The target is a chalcone isomerase domain-containing protein from Alteromonadales: MRKLPSKSFKHSLFSLLFIVCVNSHHAIASNHLTDHLKMVGQGEMSWLFIDLYQASLYSPSGKYNEKQYPQALHIVYQKNIDKQHLISATEKEWQKLGLNPQQAPYWLDALGQLWPDIKKGDELLFMVEEDGSGYFYHNQKLLGAINSEQFSHAFLSIWLSQNTSEPQLRQQLIGK

The starting design is a helical minibinder of 77 residues: SAEVRRMRRRLRRVRRLRRIARRLRRAPPSERKRILREAIAEAADEDGAIGEMFKDDEEFLEELRERLEEFLREAEQ

Here is the predicted structure of the unmutated complex.
């Protein structure tokens, strides 16, 4: 009669730990903050053949309709990015779109107070609620809100405008 | 048309990146960082914001070296 209960138990416990890690990975990927929404689409932002981030768009119906809230944009970063570069990139994209030049300096200042430096693997979620107010989450923790539908539209327009700098990413995000 | 001009710009960029990748393949180690920064400058848009993020990022530069070599190998087939 062979004694294998401790080996069998250790292998079972190891398998359970692996399953828990996989489930935790799936829970992070699904992000419980968007459980009440459906994915519209997902795409990757690449530059010089290198992935910078993956982005996903969410809506109640799983279809994109401009200015029909709530909506969420979820970004998983593949590189470290200092917040000064995130702010500079946001400013440049708004300039290219010609959006809200009078409000942009105040919005950029607010973002500079909200946003952290990004580490590889970090997540940023932008949730626009039914009233148009936008909320930022970093790794599922609330950073703060900007209570302006005008801001929320301008920020989402970086990815979702027909004049976006990244039209292929836009098509992927809106499910095309 | 705007679509044709966009396509021509993309093709010119691809040709320039291919030439840079060939230079990188033949370069001594001491010159690789400079050549990689040239590739970044070639791909930078008018604003250069993305290029500034990564021109001094050693992990990015090494990944770029690998991807440019892969890009050149695909072009040789």
């Amino acid at each position: 009669m062979r004694k294998l209960p401790s080996k069998s138990f250790k292998h079972s416990l190891f398998s359970l730990l692996f399953i828990v890690c996989v489930n935790s990975h799936h829970a992070i990927a699904s992000n419980h903050l968007t459980d009440h929404l459906k994915m519209v689409g997902q795409g990757e932002m690449s530059w010089l053949f290198i992935d910078l981030y993956q982005a996903s768009l969410y809506s109640p119906s799983g279809k994109y309709n401009e200015k029909q809230y709530p909506q969420a944009l979820h970004i998983v970063y593949q590189k470290n990015i200092d917040k000064q570069h995130l702010i500079s990139a946001t400013e440049k994209e708004w300039q290219k779109l010609g959006l809200n030049p009078q409000q942009a300096p105040y919005w950029l200042d607010a973002l500079g107070q909200l946003w952290p430096d990004i580490k590889k693997g970090d997540e940023l979620l932008f949730m626009v609620e039914e009233d148009g107010s936008g909320y930022f989450y970093h790794n599922q923790k609330l950073l703060g809100a900007i209570n302006s539908e005008q801001f929320s539209h301008a920020f989402l327009s970086i990815w979702l405008s027909q004049n976006t700098s990244e039209p292929q990413l836009r098509q992927q995000l809106i499910g095309k | 048309s705007a679509e044709v001009r966009r396509m021509r710009r993309r093709l010119r960029r691809v040709r320039r990146l291919r030439r840079i990748a060939r230079r990188l393949r033949r370069a001594p180690p001491s010159e690789r960082k400079r050549i990689l920064r040239e590739a970044i400058a070639e791909a930078a848009d008018e604003d250069g914001a993305i290029g500034e993020m990564f021109k001094d990022d050693e992990e990015f530069l090494e990944e770029l070296r690998e991807r440019l070599e892969e890009f050149l190998r695909e072009a040789e087939q």

The site centres on a hydrophobic stretch of the target: Trp47, Leu48, Phe49, Ile50 and Leu52. All four binder helices touch it, and beside it binder Glu63 forms a salt bridge with target Lys79.

All structures and outcomes here are a model's predictions, plausible but untested by experiment. Each variant is made from, and compared with, the working design, meaning the best so far. Edited residues are always the binder's.

## Variant 1: positions 47 and 64

Serine goes in place of Asp47, which grazes target Lys96, and tyrosine in place of Leu64, which rests on target Leu48 and Ile50. The pair is predicted to be damaging and is dropped. The binder shifts, with Ser47 hydrogen-bonding to target Trp47 and Tyr64 trading target Ile50 for Phe49. The ring may be too bulky for leucine's space.

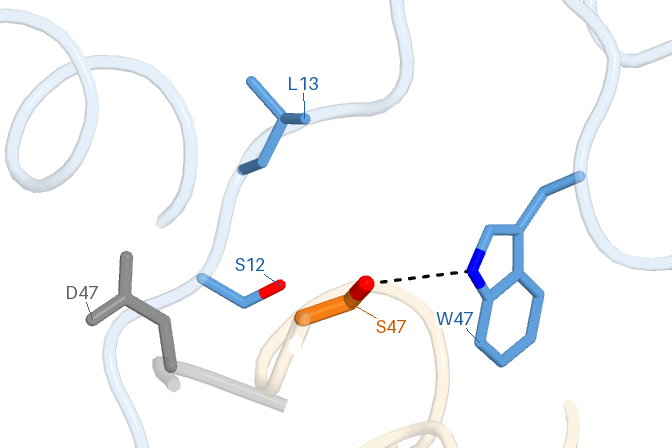
Serine (orange) in place of Asp47 (gray) by target Trp47 (blue), with the old binder overlaid on the new pose. The close-ups each come from a single predicted structure, whose polar contacts are dashed; the text follows the consensus of the predictions, so the two can differ.

## Variant 2: positions 39 and 50

Here phenylalanine stands in place of Ala39, which brushes target Leu48, and tryptophan in place of binder Ile50, which meets target Trp47. The edits are predicted to be tolerated but bring no clear gain, so neither is kept. Phe39 settles against target Leu48, and Trp50 adds target Leu52, Ile81 and Ala89. Binder Ala49 loses target Lys92, perhaps offsetting the extra packing.

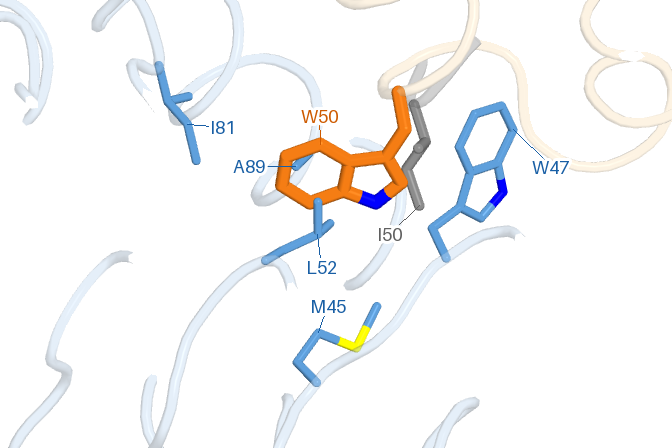
Tryptophan in place of binder Ile50, among target Trp47, Leu52, Ile81 and Ala89.

## Variant 3: positions 47, 54 and 60

This variant has tryptophan in place of Asp47, near target Lys96; asparagine in place of Phe54, on target Leu52 and Lys79; and tyrosine in place of Phe60, on target Trp47 and Ile50. It is predicted to be severely damaging. No reliable pose emerges, possibly because polar groups disrupt the phenylalanines' hydrophobic packing.

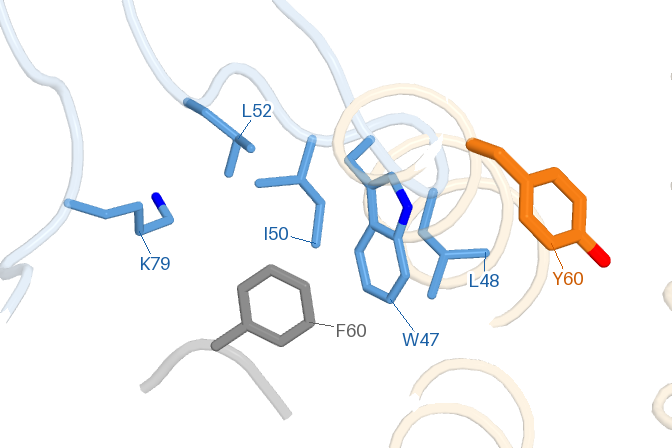
Tyrosine in place of Phe60, overlaid on the earlier pose by target Trp47 and Ile50.

## Variant 4: positions 50 and 51

Helix 3 takes leucine in place of binder Ile50, which lies against target Trp47, and alanine in place of Gly51, which hardly reaches it. Together they are predicted to be advantageous, and both enter the working design. In a shifted pose, binder Leu50, Ala51 and Phe54 all meet target Trp47, while binder Ala43 loses target Leu48. The tryptophan is probably better enclosed, and alanine may also steady the helix.

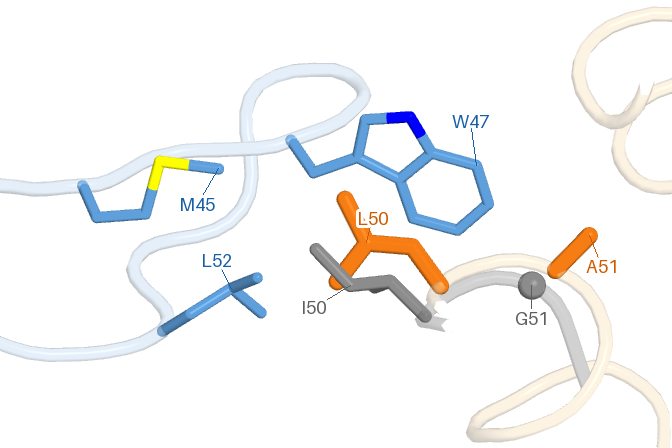
Leucine and alanine in place of binder Ile50 and Gly51 by target Trp47, with the old binder overlaid on the new pose.

## Variant 5: positions 10, 47 and 63

Next come tryptophan in place of Arg10, which skims target Gln168; isoleucine in place of Asp47, now hydrogen-bonded to target Trp47; and serine in place of Glu63, paired with target Lys79. The set is predicted to be strongly damaging, and the binder cannot be placed confidently. Removing both a hydrogen-bonding side chain and a salt bridge is a plausible cause.

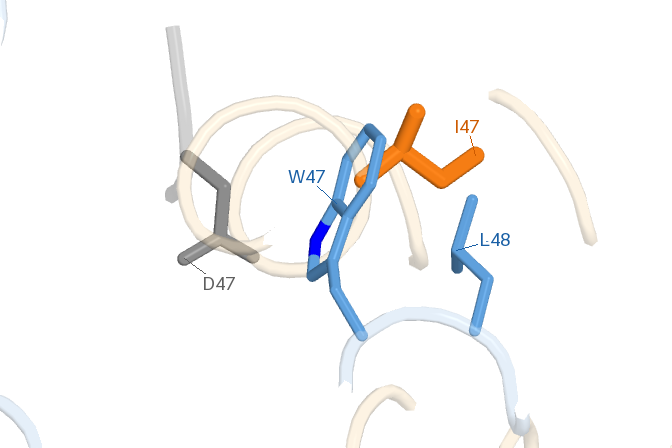
Isoleucine in place of Asp47, overlaid on the earlier pose by target Trp47 and Leu48.

## Variant 6: positions 17 and 71

Two residues resting on target Phe49 change, with alanine in place of Leu17 and glutamine in place of Phe71. This is predicted to be advantageous, and both edits are carried forward. Both new residues still touch that ring, which binder Val14 now reaches and binder Leu68 leaves. Less bulk may let it settle closer to helix 1.

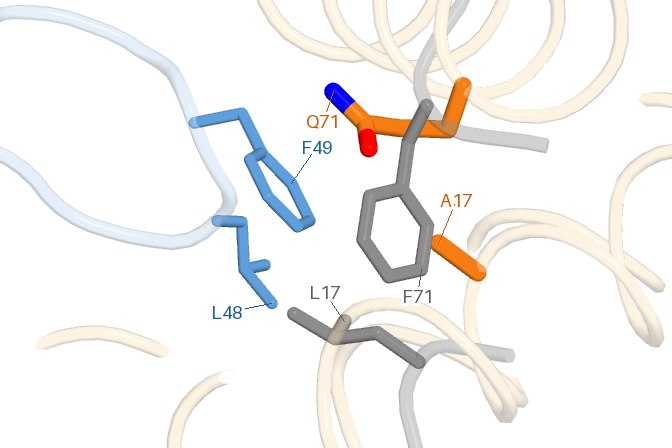
Alanine in place of Leu17 and glutamine in place of Phe71, by target Leu48 and Phe49.

## Variant 7: positions 14 and 63

Consider isoleucine in place of Val14, on target Phe49, and aspartate in place of Glu63, which touches target Ile50 and pairs with Lys79. These edits are predicted to be damaging. Both positions keep their partners, so the contacts explain little, although binder Phe60 loses target Lys79.

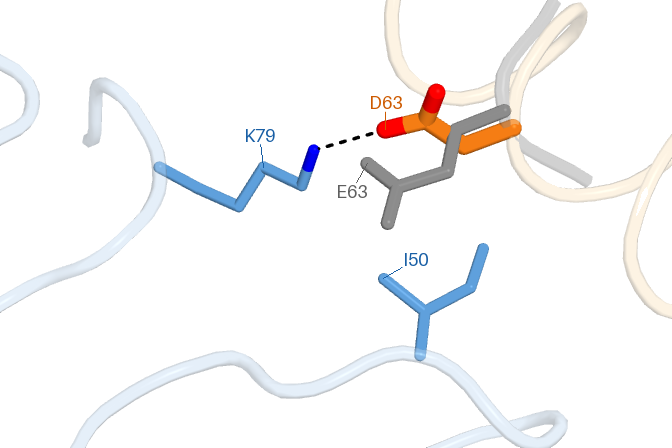
Aspartate in place of Glu63, beside target Ile50 and Lys79.

## Variant 8: positions 14, 59 and 60

Glutamate goes in place of Val14, on target Phe49; leucine in place of Glu59, which grazes target Lys120; and tyrosine in place of Phe60, which spans target Trp47, Leu48, Ile50 and Lys79. The combination is predicted to be very damaging and yields no dependable pose. Burying a charge and a hydroxyl against hydrophobic surface may be costly.

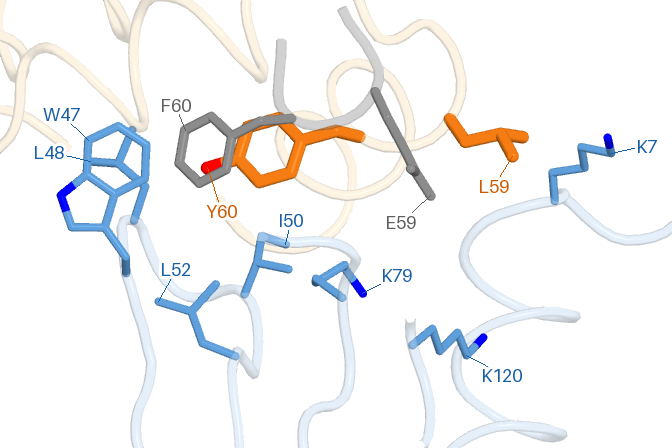
Tyrosine in place of Phe60 and leucine in place of Glu59, with target Trp47, Ile50 and Lys120.

## Variant 9: positions 13, 20 and 46

The edits are glutamine in place of Arg13, histidine in place of Ile20 and arginine in place of Glu46. Arg13 brushes target Phe49, and the others have no lasting target contact. Predicted to be advantageous, all three join the working design. Gln13 lies against target Phe49, while His20 remains unengaged. Arg46 hydrogen-bonds to the backbone of target Ser165 and, through its own backbone, to target Lys96. Reversing this charge probably also suits nearby target Glu166.

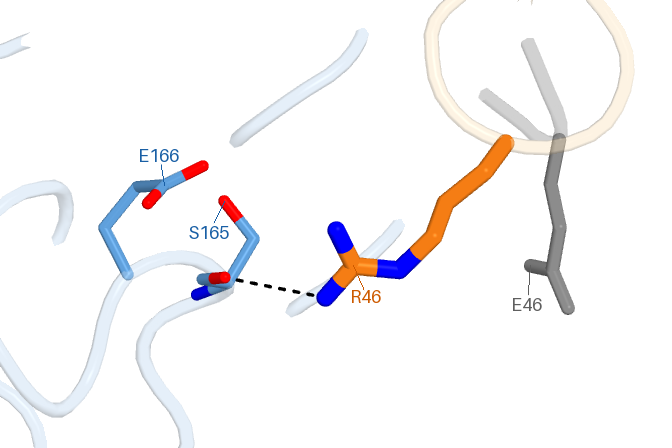
Arginine in place of Glu46, by target Ser165 and Glu166.

## Variant 10: positions 64 and 67

Helix 4 receives glutamine in place of Leu64, on target Leu48 and Ile50, and lysine in place of Arg67, which lies along target Phe49 and hydrogen-bonds to its backbone. The result is predicted to be severely damaging, with the pose left uncertain. Glutamine may be too polar here, and lysine may poorly mimic arginine's flat guanidinium group.

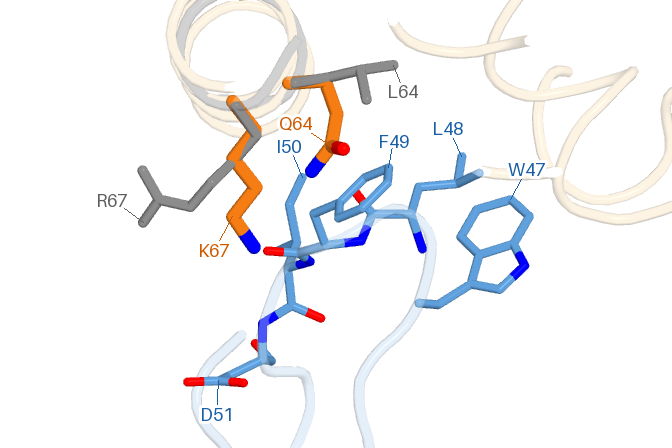
Glutamine and lysine in place of Leu64 and Arg67, overlaid on the earlier pose by target Leu48, Phe49 and Ile50.

## Variant 11: positions 53 and 67

Now glutamine stands in place of Met53, on target Ile81 and His85, and glycine in place of Arg67, the partner of target Phe49. This is predicted to be strongly damaging. The binder shifts and Gln53 hydrogen-bonds to the target backbone at Asn80 and Asp82, but Gly67 holds nothing steadily. The new bonds apparently cannot offset the losses, and glycine may loosen the helix.

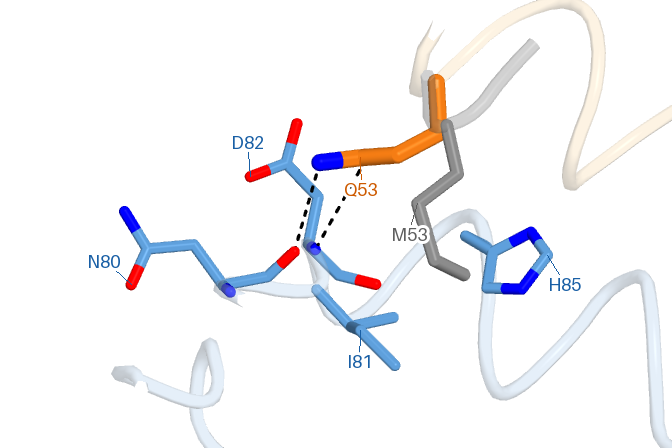
Glutamine in place of Met53 by target Asn80, Ile81 and Asp82, with the old binder overlaid on the new pose.

## Variant 12: positions 46 and 47

Tyrosine goes in place of Arg46, hydrogen-bonded to target Lys96 and Ser165, and methionine in place of Asp47, hydrogen-bonded to target Trp47. The pair is predicted to be highly damaging. Tyr46 touches target Ser165 and hydrogen-bonds to Glu166, while Met47 only leans on target Trp47. The earlier hydrogen bonds probably position this segment better.

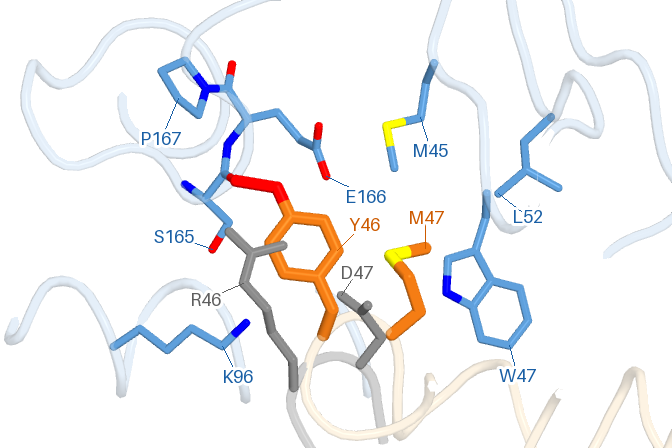
Tyrosine and methionine in place of Arg46 and Asp47, with target Trp47, Ser165 and Glu166.

## Variant 13: positions 50 and 67

Isoleucine returns in place of Leu50, on target Trp47, with histidine in place of Arg67, bonded to the backbone of target Phe49. Together they are predicted to be very damaging. The isoleucine adds target Leu52, but binder Phe54 leaves target Trp47. His67 touches target Phe49 and Ile50 without the backbone bond, perhaps because it is too short.

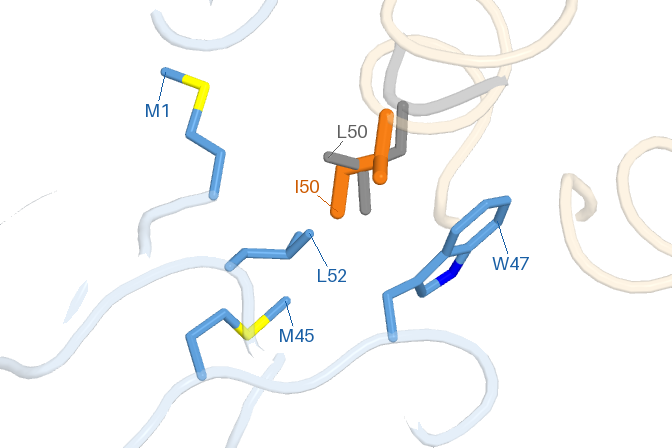
Isoleucine in place of Leu50, by target Met45, Trp47 and Leu52.

## Variant 14: positions 50, 54 and 60

Three residues touching target Trp47 change: tyrosine in place of Leu50, tryptophan in place of Phe54 and glutamate in place of Phe60. The variant is predicted to be severely damaging and has no trustworthy pose. Crowding, or a charge within the hydrophobic cluster, could be responsible.

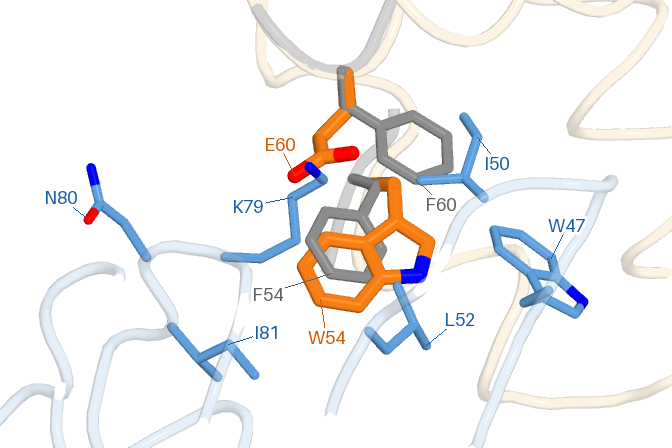
Tryptophan and glutamate in place of Phe54 and Phe60, overlaid on the earlier pose by target Trp47, Leu52 and Lys79.

## Variant 15: positions 50, 52 and 59

Take valine in place of Leu50, on target Trp47; asparagine in place of Glu52, which skims target His85; and tyrosine in place of Glu59, salt-bridged to target Lys120. These are predicted to be strongly damaging. The salt bridge disappears, and although Val50 still meets target Trp47, binder Asp47 and Phe54 lose it. Either loss may contribute.

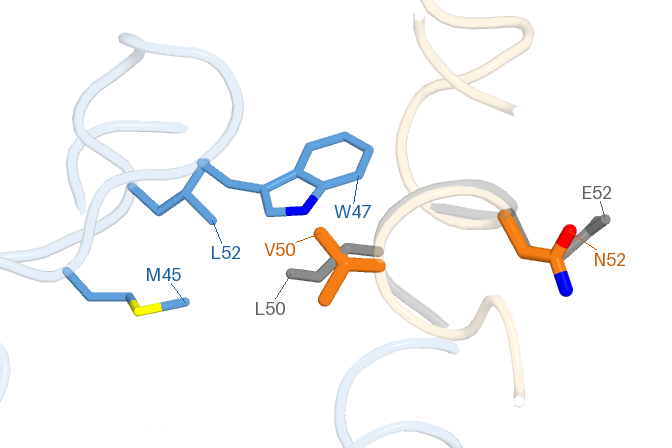
Valine and asparagine in place of Leu50 and Glu52, with target Met45, Trp47 and Leu52.

## Variant 16: positions 6, 51 and 60

Histidine goes in place of Arg6, which grazes target Gln168, with glutamine in place of Ala51 and tyrosine in place of Phe60, both on target Trp47. The effect is predicted to be highly damaging. The binder shifts: His6 reaches target Pro167, Tyr60 loses target Lys79, and Gln51 and Asp47 leave target Trp47. Position 51 may lack room for glutamine.

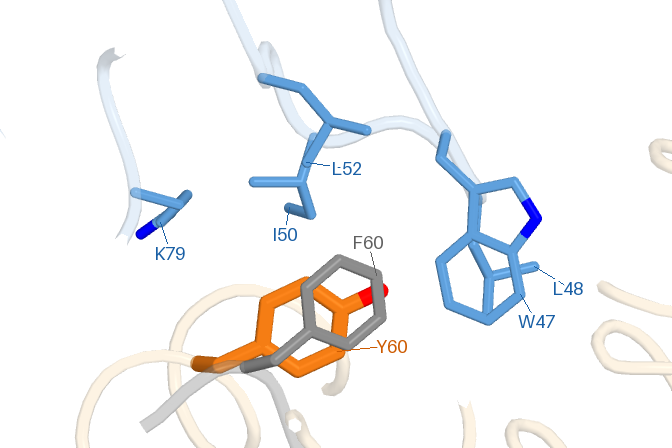
Tyrosine in place of Phe60, with target Trp47, Ile50 and Lys79.

## Variant 17: positions 13, 49 and 50

This variant carries methionine in place of Gln13, on target Phe49; threonine in place of Ala49, on target Ala89 and Lys92; and tyrosine in place of Leu50, on target Trp47. It is predicted to be tolerated, roughly matching the working design, which stays unchanged. Met13 keeps its partner, and Thr49 loses target Lys92. Tyr50 adds target Met45 and Leu52, perhaps compensating as binder Asp47 and Ala51 leave target Trp47.

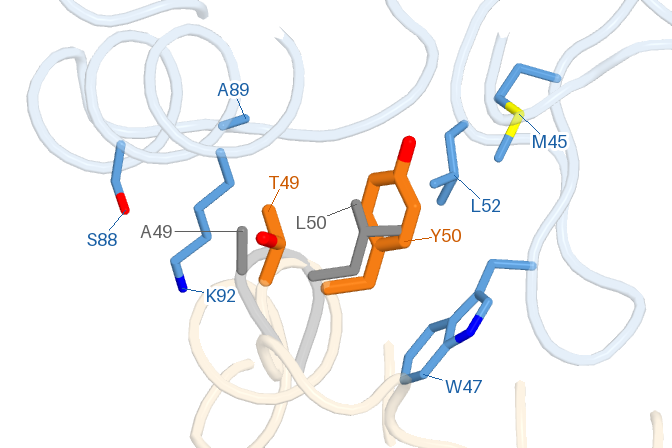
Tyrosine and threonine in place of Leu50 and Ala49, with target Met45, Trp47 and Ala89.

## Variant 18: positions 47, 57 and 63

Glutamate stands in place of Asp47, hydrogen-bonded to target Trp47; asparagine in place of Asp57, which brushes target Asn80; and aspartate in place of Glu63, paired with target Lys79. Though conservative, the edits are predicted to be severely damaging. Asp63 keeps the salt bridge, and Asn57 hydrogen-bonds to the backbone of target Asn80. Glu47 loses target Trp47 yet stays near the like charge of target Glu166, suggesting that side-chain length matters.

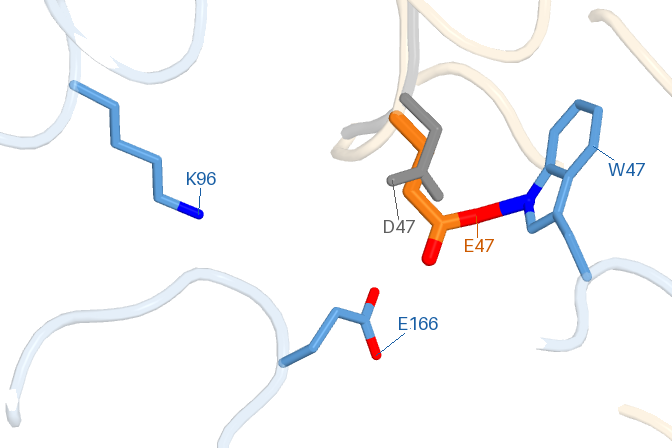
Glutamate in place of Asp47, with target Trp47, Lys96 and Glu166.

## What the target asks of a binder

The best design is variant 9, which includes the edits of variants 4 and 6 and is predicted to be far better than the start: SAEVRRMRRRLRQVRRARRHARRLRRAPPSERKRILREAIAEAADRDGALAEMFKDDEEFLEELRERLEEQLREAEQ

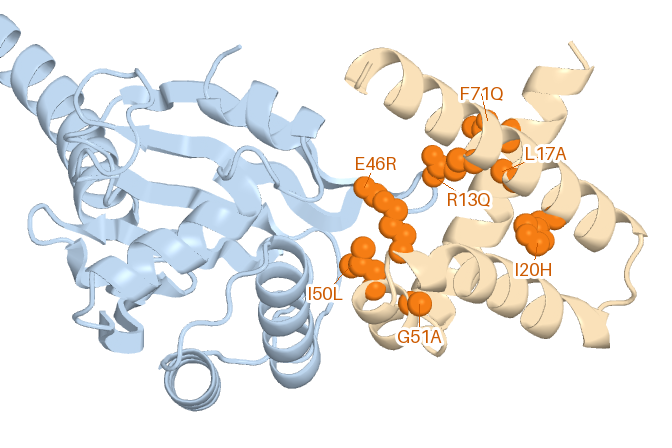
The final complex, with the target pale blue, the binder pale orange and side chains that differ from the start as orange spheres.

Every variant combines edits, so preferences at single positions are inferences. The predictions favor enclosing target Trp47 with binder Leu50, a small Ala51, and the nonpolar rings of Phe54 and Phe60, with Asp47 supplying a hydrogen bond. Binder position 50 can also accept a large aromatic, without clear gain.

Around target Phe49, they favor binder Gln13, Val14, Ala17 and Gln71 over the bulkier starting set, with Arg67 bonding to the target backbone and Leu64 covering target Leu48 and Ile50. At the rim, they favor binder Met53 against target Ile81 and His85, binder Arg46 reaching target Ser165, and binder Glu59 and Glu63 paired with target Lys120 and Lys79.

The predictions disfavor polar groups at binder positions 54, 60 and 64, and every variant that replaces binder Asp47, Glu63 or Arg67 fares worse, even when the charge is preserved. New contacts elsewhere are not expected to make up for disturbing the fit around target Trp47 and Phe49.